Side-chain swaps in a minibinder for a Streptomyces metalloprotease

Target, a Streptomyces metalloprotease or one domain of it: MPARESTAAAVDYVLSIEYDIANLSPSGGSLTITAGGPCVEDGQRDFTVNDVRDAWPSWNDRISSFQGFNTCDVNHYEHQVRNGGDTTGPKRSMTTMGDMSNKTTGLTFG

Starting binder: SEAQMRRIRALAEAGDTEGAMAAINAFLQENEVMSEAQRLFIREVLEMIQELNPKYSTFSLGNGSHIQRDR

Predicted starting complex, target first:
Amino acid sequence: MPARESTAAAVDYVLSIEYDIANLSPSGGSLTITAGGPCVEDGQRDFTVNDVRDAWPSWNDRISSFQGFNTCDVNHYEHQVRNGGDTTGPKRSMTTMGDMSNKTTGLTFG
Amino acid sequence: SEAQMRRIRALAEAGDTEGAMAAINAFLQENEVMSEAQRLFIREVLEMIQELNPKYSTFSLGNGSHIQRDR
């Protein structure tokens, strides 16, 4: 069984695919994040992953590229979202993440 | 997009999980508005991919998950 959810139909919007290797390469593995609805394009935050370590400890400090979907811009945080720190800022996609490569712990979607 | 969905299914059924993930990314980029049937198809294939090769993980926000809905 994948990580627990009550039904697939309740959370079938893909918000992003996060990649271990740059240029959206799936060869190092990927983390797909889904939710029950899309992002709203109004500059407001829709979803928060405060800390990837809570459910995906192997993905901490590992993301090197990503693509948002369902109108989501994704912001990647060096620390837990509640603690702030350096971020990528909200972006639809990054094929390289510069200084944030391999440093993400928190994510927000908007 | 019917052809893309057939290709995605074929890659996953053949065990080509890397190819299937690449095809899913392309499908999602090209089909920003999807029907419920298309979303469920993608979810089904993502679950198949994760079962075949756990380096491709899918996590879904639900009530009580580690993803919080902010509105």
């Amino acid at each position: 069984m994948p990580a627990r959810e009550s039904t697939a139909a309740a959370v079938d919007y893909v918000l992003s695919i996060e990649y271990d290797i740059a240029n959206l390469s799936p060869s190092g593995g990927s983390l797909t994040i889904t939710a029950g609805g899309p992002c709203v394009e109004d500059g407001q935050r829709d979803f928060t992953v405060n800390d990837v370590r809570d459910a995906w400890p192997s993905w901490n400090d590992r993301i090197s590229s990503f693509q948002g979907f369902n109108t989501c811009d994704v912001n990647h945080y060096e620390h837990q979202v509640r603690n702030g720190g350096d971020t990528t800022g909200p972006k639809r996609s990054m094929t390289t993440m510069g200084d944030m490569s391999n440093k993400t712990t928190g994510l927000t979607f908007g | 997009s019917e052809a893309q969905m057939r290709r995605i299914r074929a890659l996953a059924e053949a065990g080509d999980t890397e190819g299937a993930m690449a095809a899913i990314n392309a499908f999602l980029q090209e089909n920003e508005v999807m029907s419920e049937a298309q979303r469920l198809f993608i979810r089904e294939v993502l679950e198949m991919i994760q079962e075949l090769n756990p380096k491709y993980s899918t996590f879904s926000l639900g009530n009580g998950s580690h993803i919080q809905r902010d509105r």

Every structure and binding outcome here is computed, not measured.

What do p.Glu18Asp, p.Arg39Lys and p.Ser60Thr do to the starting binder, our first parent sequence? They are expected to reduce affinity sharply. In the binder's third helix, Lys39 hydrogen-bonds to target Tyr13 but loses arginine's salt bridge to target Asp12, a plausible cost. The shorter Asp18 no longer reaches target Ser27.

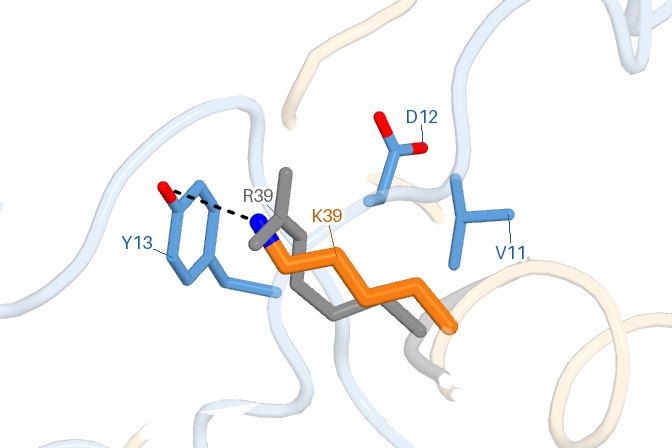
The p.Arg39Lys swap near target Asp12 and Tyr13, with the old side chain gray, the new one orange and target residues blue. Dashes in these pictures mark polar contacts in a single prediction; a bond that most other predictions lack is treated as absent in the text.

How does the first trial's parent sequence respond to p.Glu18Asn, p.Leu46His and p.Gln68Trp? Binding is predicted to be badly impaired. Binder His46 gains a hydrogen bond to target Thr32 and Trp68 rests on target Thr48, but neighboring binder residues lose contacts. New contacts alone do not ensure improvement.

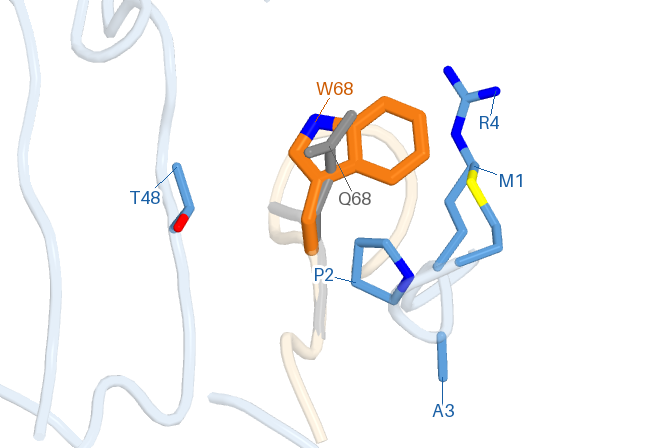
The p.Gln68Trp swap with target Thr48 and Met1 through Arg4.

What about p.Leu28Phe, p.Glu32Asp and p.Arg69Lys? These are expected to hurt greatly. The larger Phe28, in the binder's second helix, reaches target Ile17, while binder Asn25 loses its hydrogen bond to target Tyr19. Binder Asp32 pairs with target Arg92 but approaches the like-charged target Glu41, and binder Lys69 leaves target Phe47.

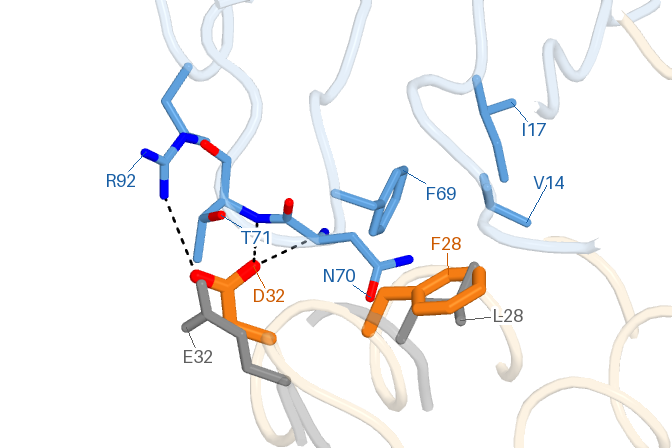
The p.Leu28Phe and p.Glu32Asp swaps amid target Val14, Ile17, Phe69 and Arg92.

What follows from p.Leu28Glu, p.Ile67Val and p.Asp70Leu? The trio is predicted to destabilize the complex severely. Binder Glu28 brings charge to a greasy patch and loses target Val14. In the binder's tail, Val67 packs poorly, and leucine cannot make Asp70's side-chain hydrogen bonds to target Phe47 and Thr48.

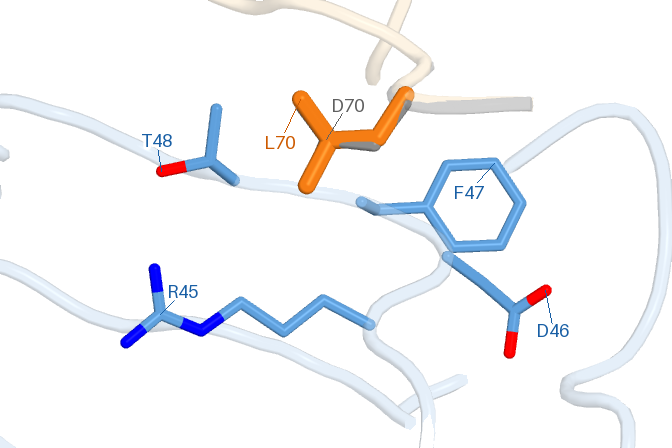
The p.Asp70Leu swap beside target Arg45 through Thr48.

How do p.Thr58Glu, p.Leu61Thr and p.His66Tyr fare? They are expected to hurt badly, and no reliable binding position emerges. The original residues, in the binder's strand and following loop, touch target Thr32, Ala35, Asp54 and Ala55. What their replacements do is uncertain.

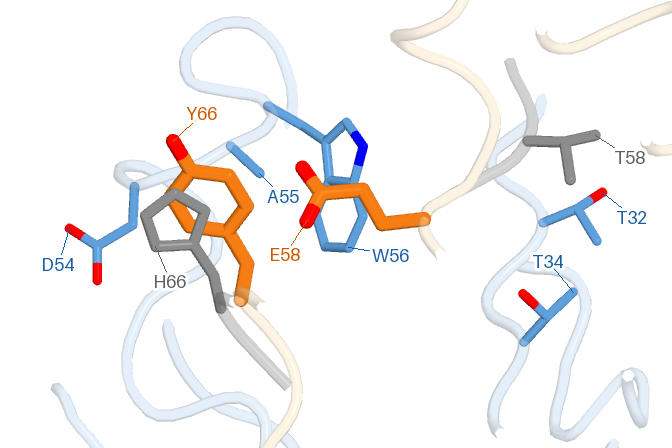
The p.Thr58Glu and p.His66Tyr swaps with target Thr32, Asp54 and Ala55.

What happens with p.Glu18Lys, p.Glu47Tyr and p.Arg71Glu? Predicted affinity hardly changes, and the parent sequence stays. The binder shifts, and its terminal residue gives up salt bridges to target Asp42 and Asp46. Binder Lys18 hydrogen-bonds to target Ser27, which, with new packing elsewhere, may compensate.

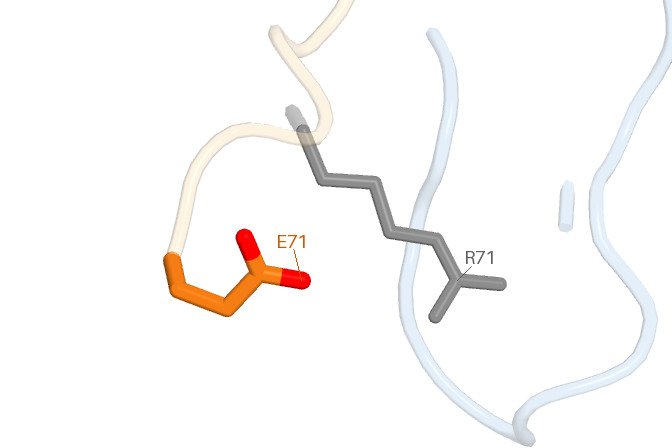
The p.Arg71Glu swap, with the old binder overlaid on the new pose and no target residue near enough to draw.

Where do p.Gln29Glu, p.Leu40Tyr and p.Arg69Asp lead? They are expected to leave affinity about level, and are not kept. Binder Glu29 only grazes target Gln67 and Phe69, and binder Asp69 loses target Phe47. Closer packing of binder Phe59 against target Leu31 and Val49 may offset this.

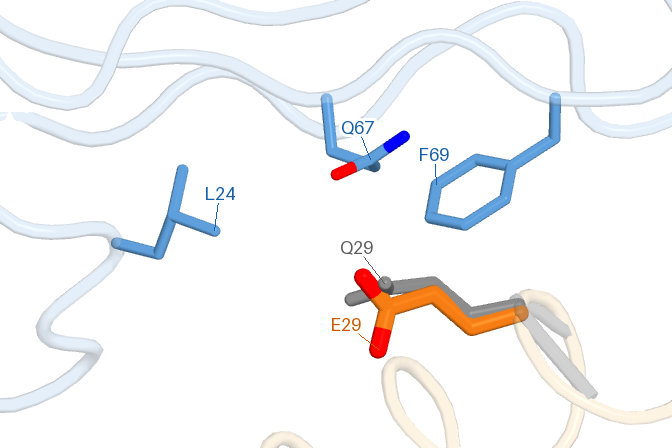
The p.Gln29Glu swap near target Gln67 and Phe69.

What is the effect of p.Met21Arg, p.Ser57Pro and p.Leu61Gln? A large loss of affinity is expected, although binder Gln61 gains hydrogen bonds. Binder Arg21 abandons methionine's nonpolar contact with target Ile17. In the binder's strand, Pro57 has no amide hydrogen to donate, which likely explains the lost backbone pairing with target Ser30.

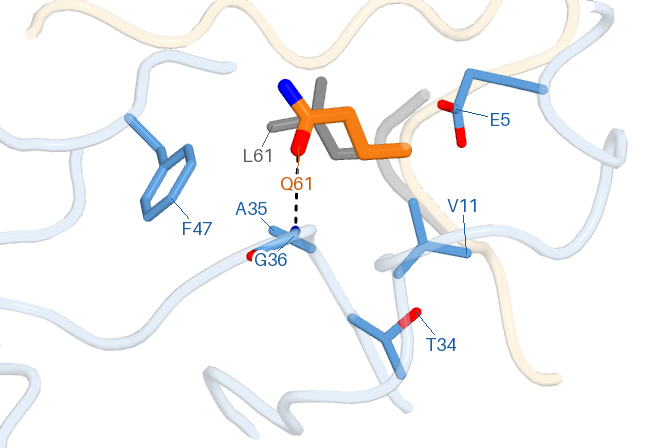
The p.Leu61Gln swap with target Thr34, Ala35, Gly36 and Phe47.

How does the binder take p.Leu46Arg, p.Leu61Thr and p.Asn63Glu? They are predicted to impair binding heavily. Binder Arg46 lies against target Thr32, the smaller Thr61 scarcely reaches target Ala35, and Glu63 makes no lasting contact. The binder's second helix also loses target Ile17 and Ser27, though the cause is unclear.

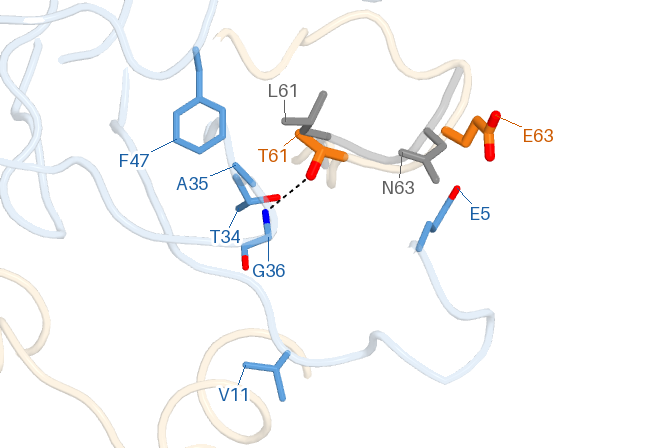
The p.Leu61Thr and p.Asn63Glu swaps near target Thr34 and Ala35.

And p.Ile42Val, p.Leu61Gln and p.Arg69Lys? The complex is predicted to be greatly destabilized, with no trustworthy pose. The original binder residues lie by target Val14, Ala35 and Phe47, respectively, but the new contacts cannot be read.

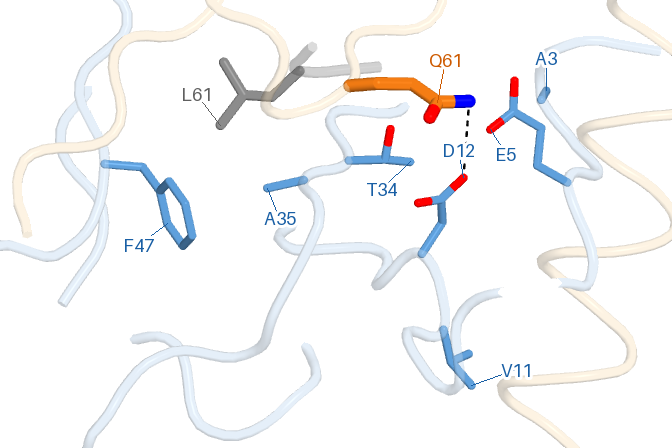
The p.Leu61Gln swap with target Thr34, Ala35 and Phe47.

What comes of p.Glu18Asp, p.Tyr56His and p.Phe59Leu? They are expected to enhance affinity, and this becomes the parent sequence. In the binder's strand, His56 trades a hydrogen bond to target Pro26 for bonds to target Ser30. Leu59 keeps its backbone pairing and fits against target Val49 and Trp56. Both may suit this strand edge better, while Asp18 has now appeared with opposite outcomes.

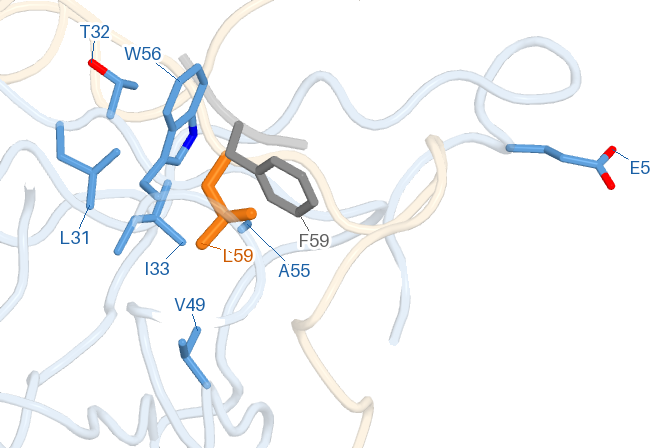
The p.Phe59Leu swap among target Ile33, Val49 and Trp56.

What do p.Gln29Leu, p.Leu61Arg and p.Ile67Val bring? They are predicted to improve binding, and all enter the parent sequence. Binder Leu29 gives up a hydrogen bond but still covers target Gln67 and Phe69, a good setting for a nonpolar residue. Binder Val67 packs against target Phe47 and Val49. Binder Arg61 leaves target Ala35, so its own contacts explain little.

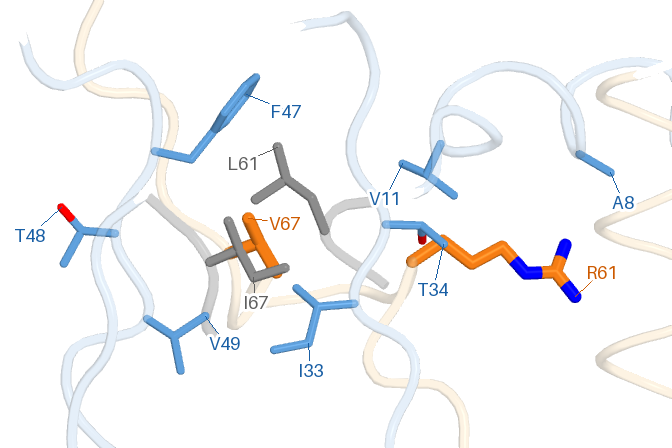
The p.Leu61Arg and p.Ile67Val swaps with target Ala8, Phe47 and Val49.

How does this parent sequence handle p.Leu28Tyr, p.Leu29Thr and p.Arg43Lys? The set is expected to hurt severely. Binder Tyr28 keeps leucine's partners, but the smaller Thr29 nearly loses target Phe69. In the binder's third helix, Lys43 lacks arginine's hydrogen bonds to the backbone of target Ala8 and Val11, perhaps for want of its broad guanidinium group.

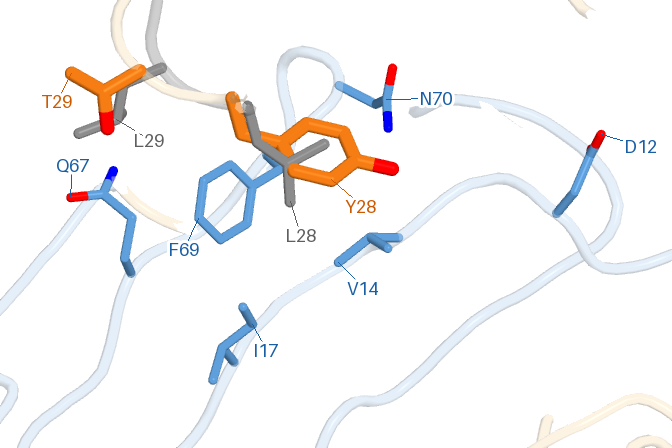
The p.Leu28Tyr and p.Leu29Thr swaps by target Val14, Gln67 and Phe69.

What changes with p.Leu28Ala, p.Ser60Leu and p.His66Phe? These are expected to reduce affinity. Binder Ala28 falls short of target Val14, and its neighbor Leu29 loses target Phe69. Binder Phe66 retains histidine's contacts and Leu60 makes no stable ones, so thinner helix packing is the likelier cause.

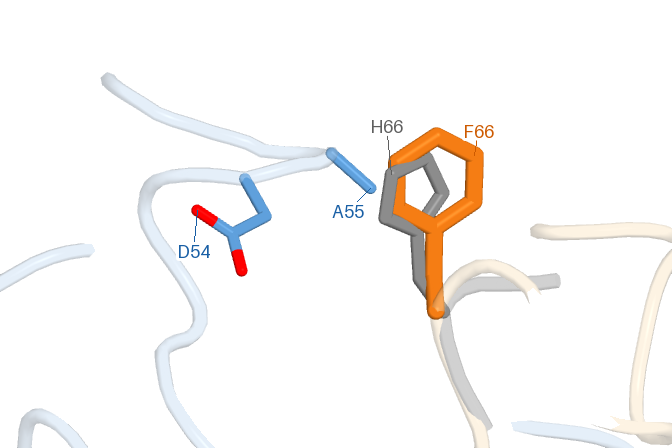
The p.His66Phe swap beside target Asp54 and Ala55.

What results from p.Asn25Leu, p.Leu28Asn and p.Asp70Lys? The swaps are predicted to destabilize the complex. Binder Leu25 cannot hydrogen-bond to target Tyr19, and polar Asn28 loses target Val14. Binder Lys70 keeps its backbone pairing but, like leucine earlier, drops aspartate's hydrogen bonds to target Phe47 and Thr48.

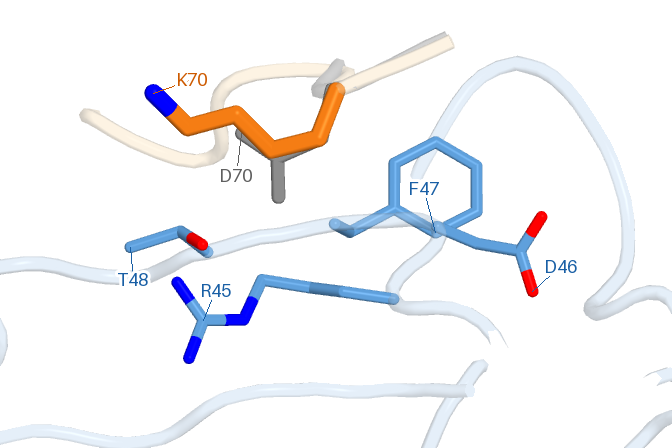
The p.Asp70Lys swap alongside target Arg45 through Thr48.

What about p.Asn25Phe, p.Gln50Glu and p.Val67Leu? They are expected neither to help nor to hurt appreciably, so the parent sequence stands. Binder Phe25 replaces the hydrogen bond to target Tyr19 with broader packing, possibly an even trade. Binder Leu67 holds target Phe47 while exchanging target Val49 for Ala35, and binder Glu50 stays out of steady contact.

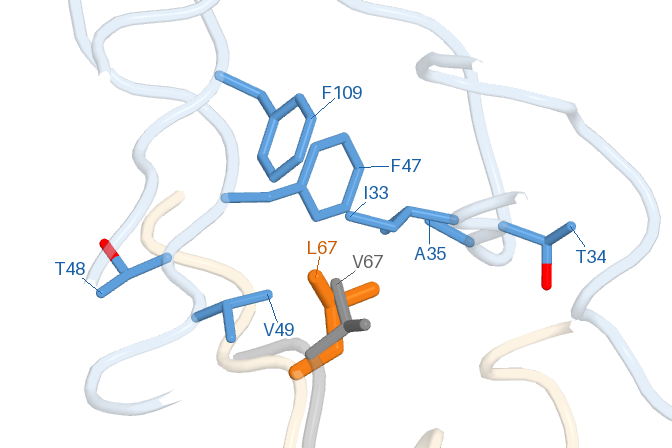
The p.Val67Leu swap with target Ala35, Phe47 and Val49.

How do p.Leu28Ser, p.Arg39Ala and p.Leu59Gln turn out? They are predicted to impair binding drastically, leaving the binder's placement uncertain. They remove two nonpolar anchors and the side chain that pairs with target Asp12, any of which could matter.

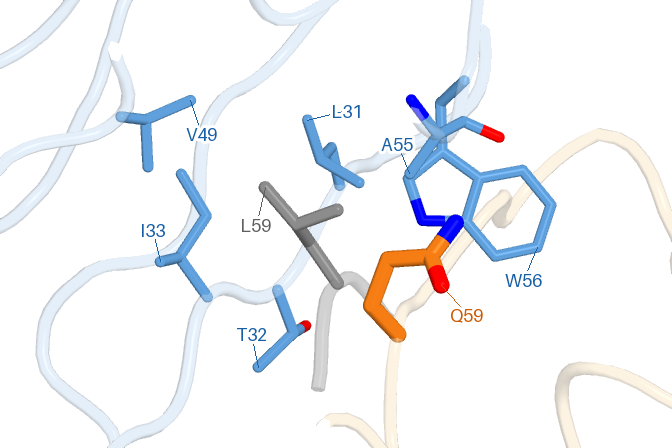
The p.Leu59Gln variant overlaid on the earlier design's pose, with target Ile33, Val49 and Trp56.

What do p.Asp18Glu, p.His56Tyr and p.Thr58Glu produce? Affinity is expected to fall steeply. The binder's strand seems to slip out of register: Glu58 takes over the backbone pairing with target Ser30 and Thr32, and binder Lys55 loses target Ser27 and Gly29. Since the first two swaps restore starting residues, Glu58 is the main suspect.

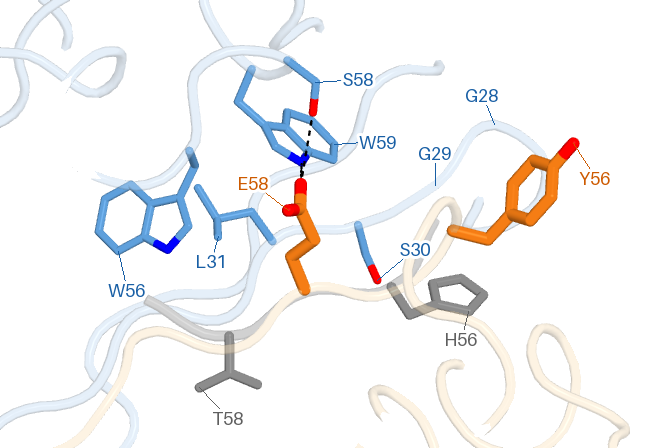
The p.His56Tyr and p.Thr58Glu swaps near target Gly29, Ser30 and Trp59.

What happens with p.Leu40Asn, p.Leu59Phe and p.His66Met? Binding is predicted to stay much the same, and they are not adopted. Binder Asn40 remains peripheral, and Met66 keeps target Asp54 and Ala55. Binder Phe59 only brushes target Trp56, which cautions against crediting Leu59 alone for the earlier gain.

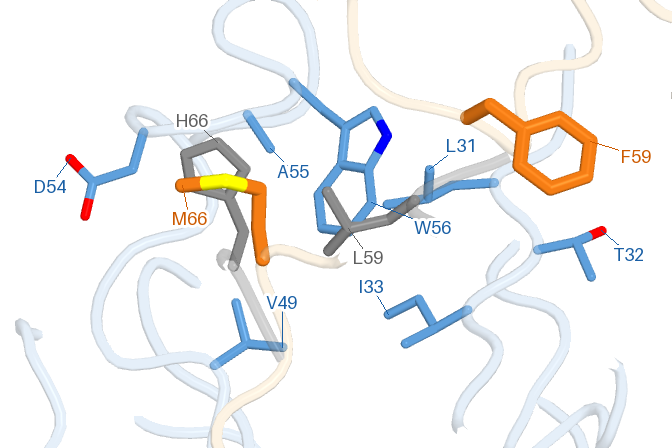
The p.Leu59Phe and p.His66Met swaps with target Asp54, Ala55 and Trp56.

The best design carries p.Glu18Asp, p.Gln29Leu, p.Tyr56His, p.Phe59Leu, p.Leu61Arg and p.Ile67Val, and is predicted to bind far better than the starting binder.

Final binder: SEAQMRRIRALAEAGDTDGAMAAINAFLLENEVMSEAQRLFIREVLEMIQELNPKHSTLSRGNGSHVQRDR

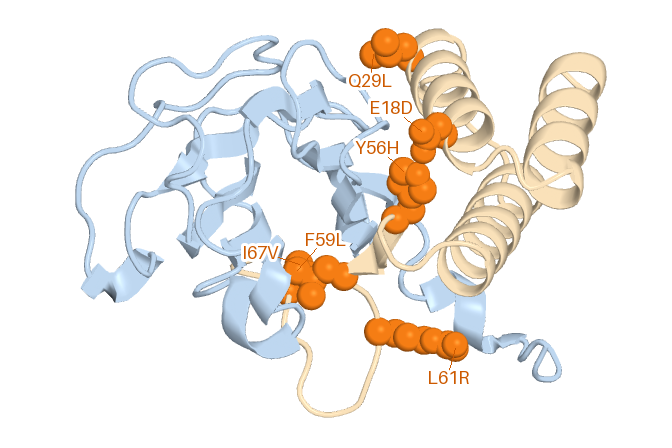
The final complex, with the target pale blue, the binder pale orange and the changed side chains as orange spheres.

Because swaps come in groups, advice on single positions is inference. On the binder's helices, the predictions favor leucines at 28 and 29 over target Phe69, with nonpolar Met21 against target Ile17. Every trial replacing binder Leu28, whether with a larger, smaller or polar residue, fares worse. They also favor binder Arg39 and Arg43, for the salt bridge to target Asp12 and hydrogen bonds to the nearby backbone.

Along the binder's strand, the predictions favor intact backbone pairing with target Ser30 and Thr32, hydrogen-bonding histidine at 56 and a hydrophobic residue at 59. In the binder's tail, they favor an aliphatic residue at 67 against target Phe47 and aspartate at 70 to bond with target Thr48. Binder positions 40 and 66 look more forgiving. The changes to avoid in the binder are proline at 57, glutamate at 58, threonine or glutamine at 61, and lysine in place of either helical arginine at the interface.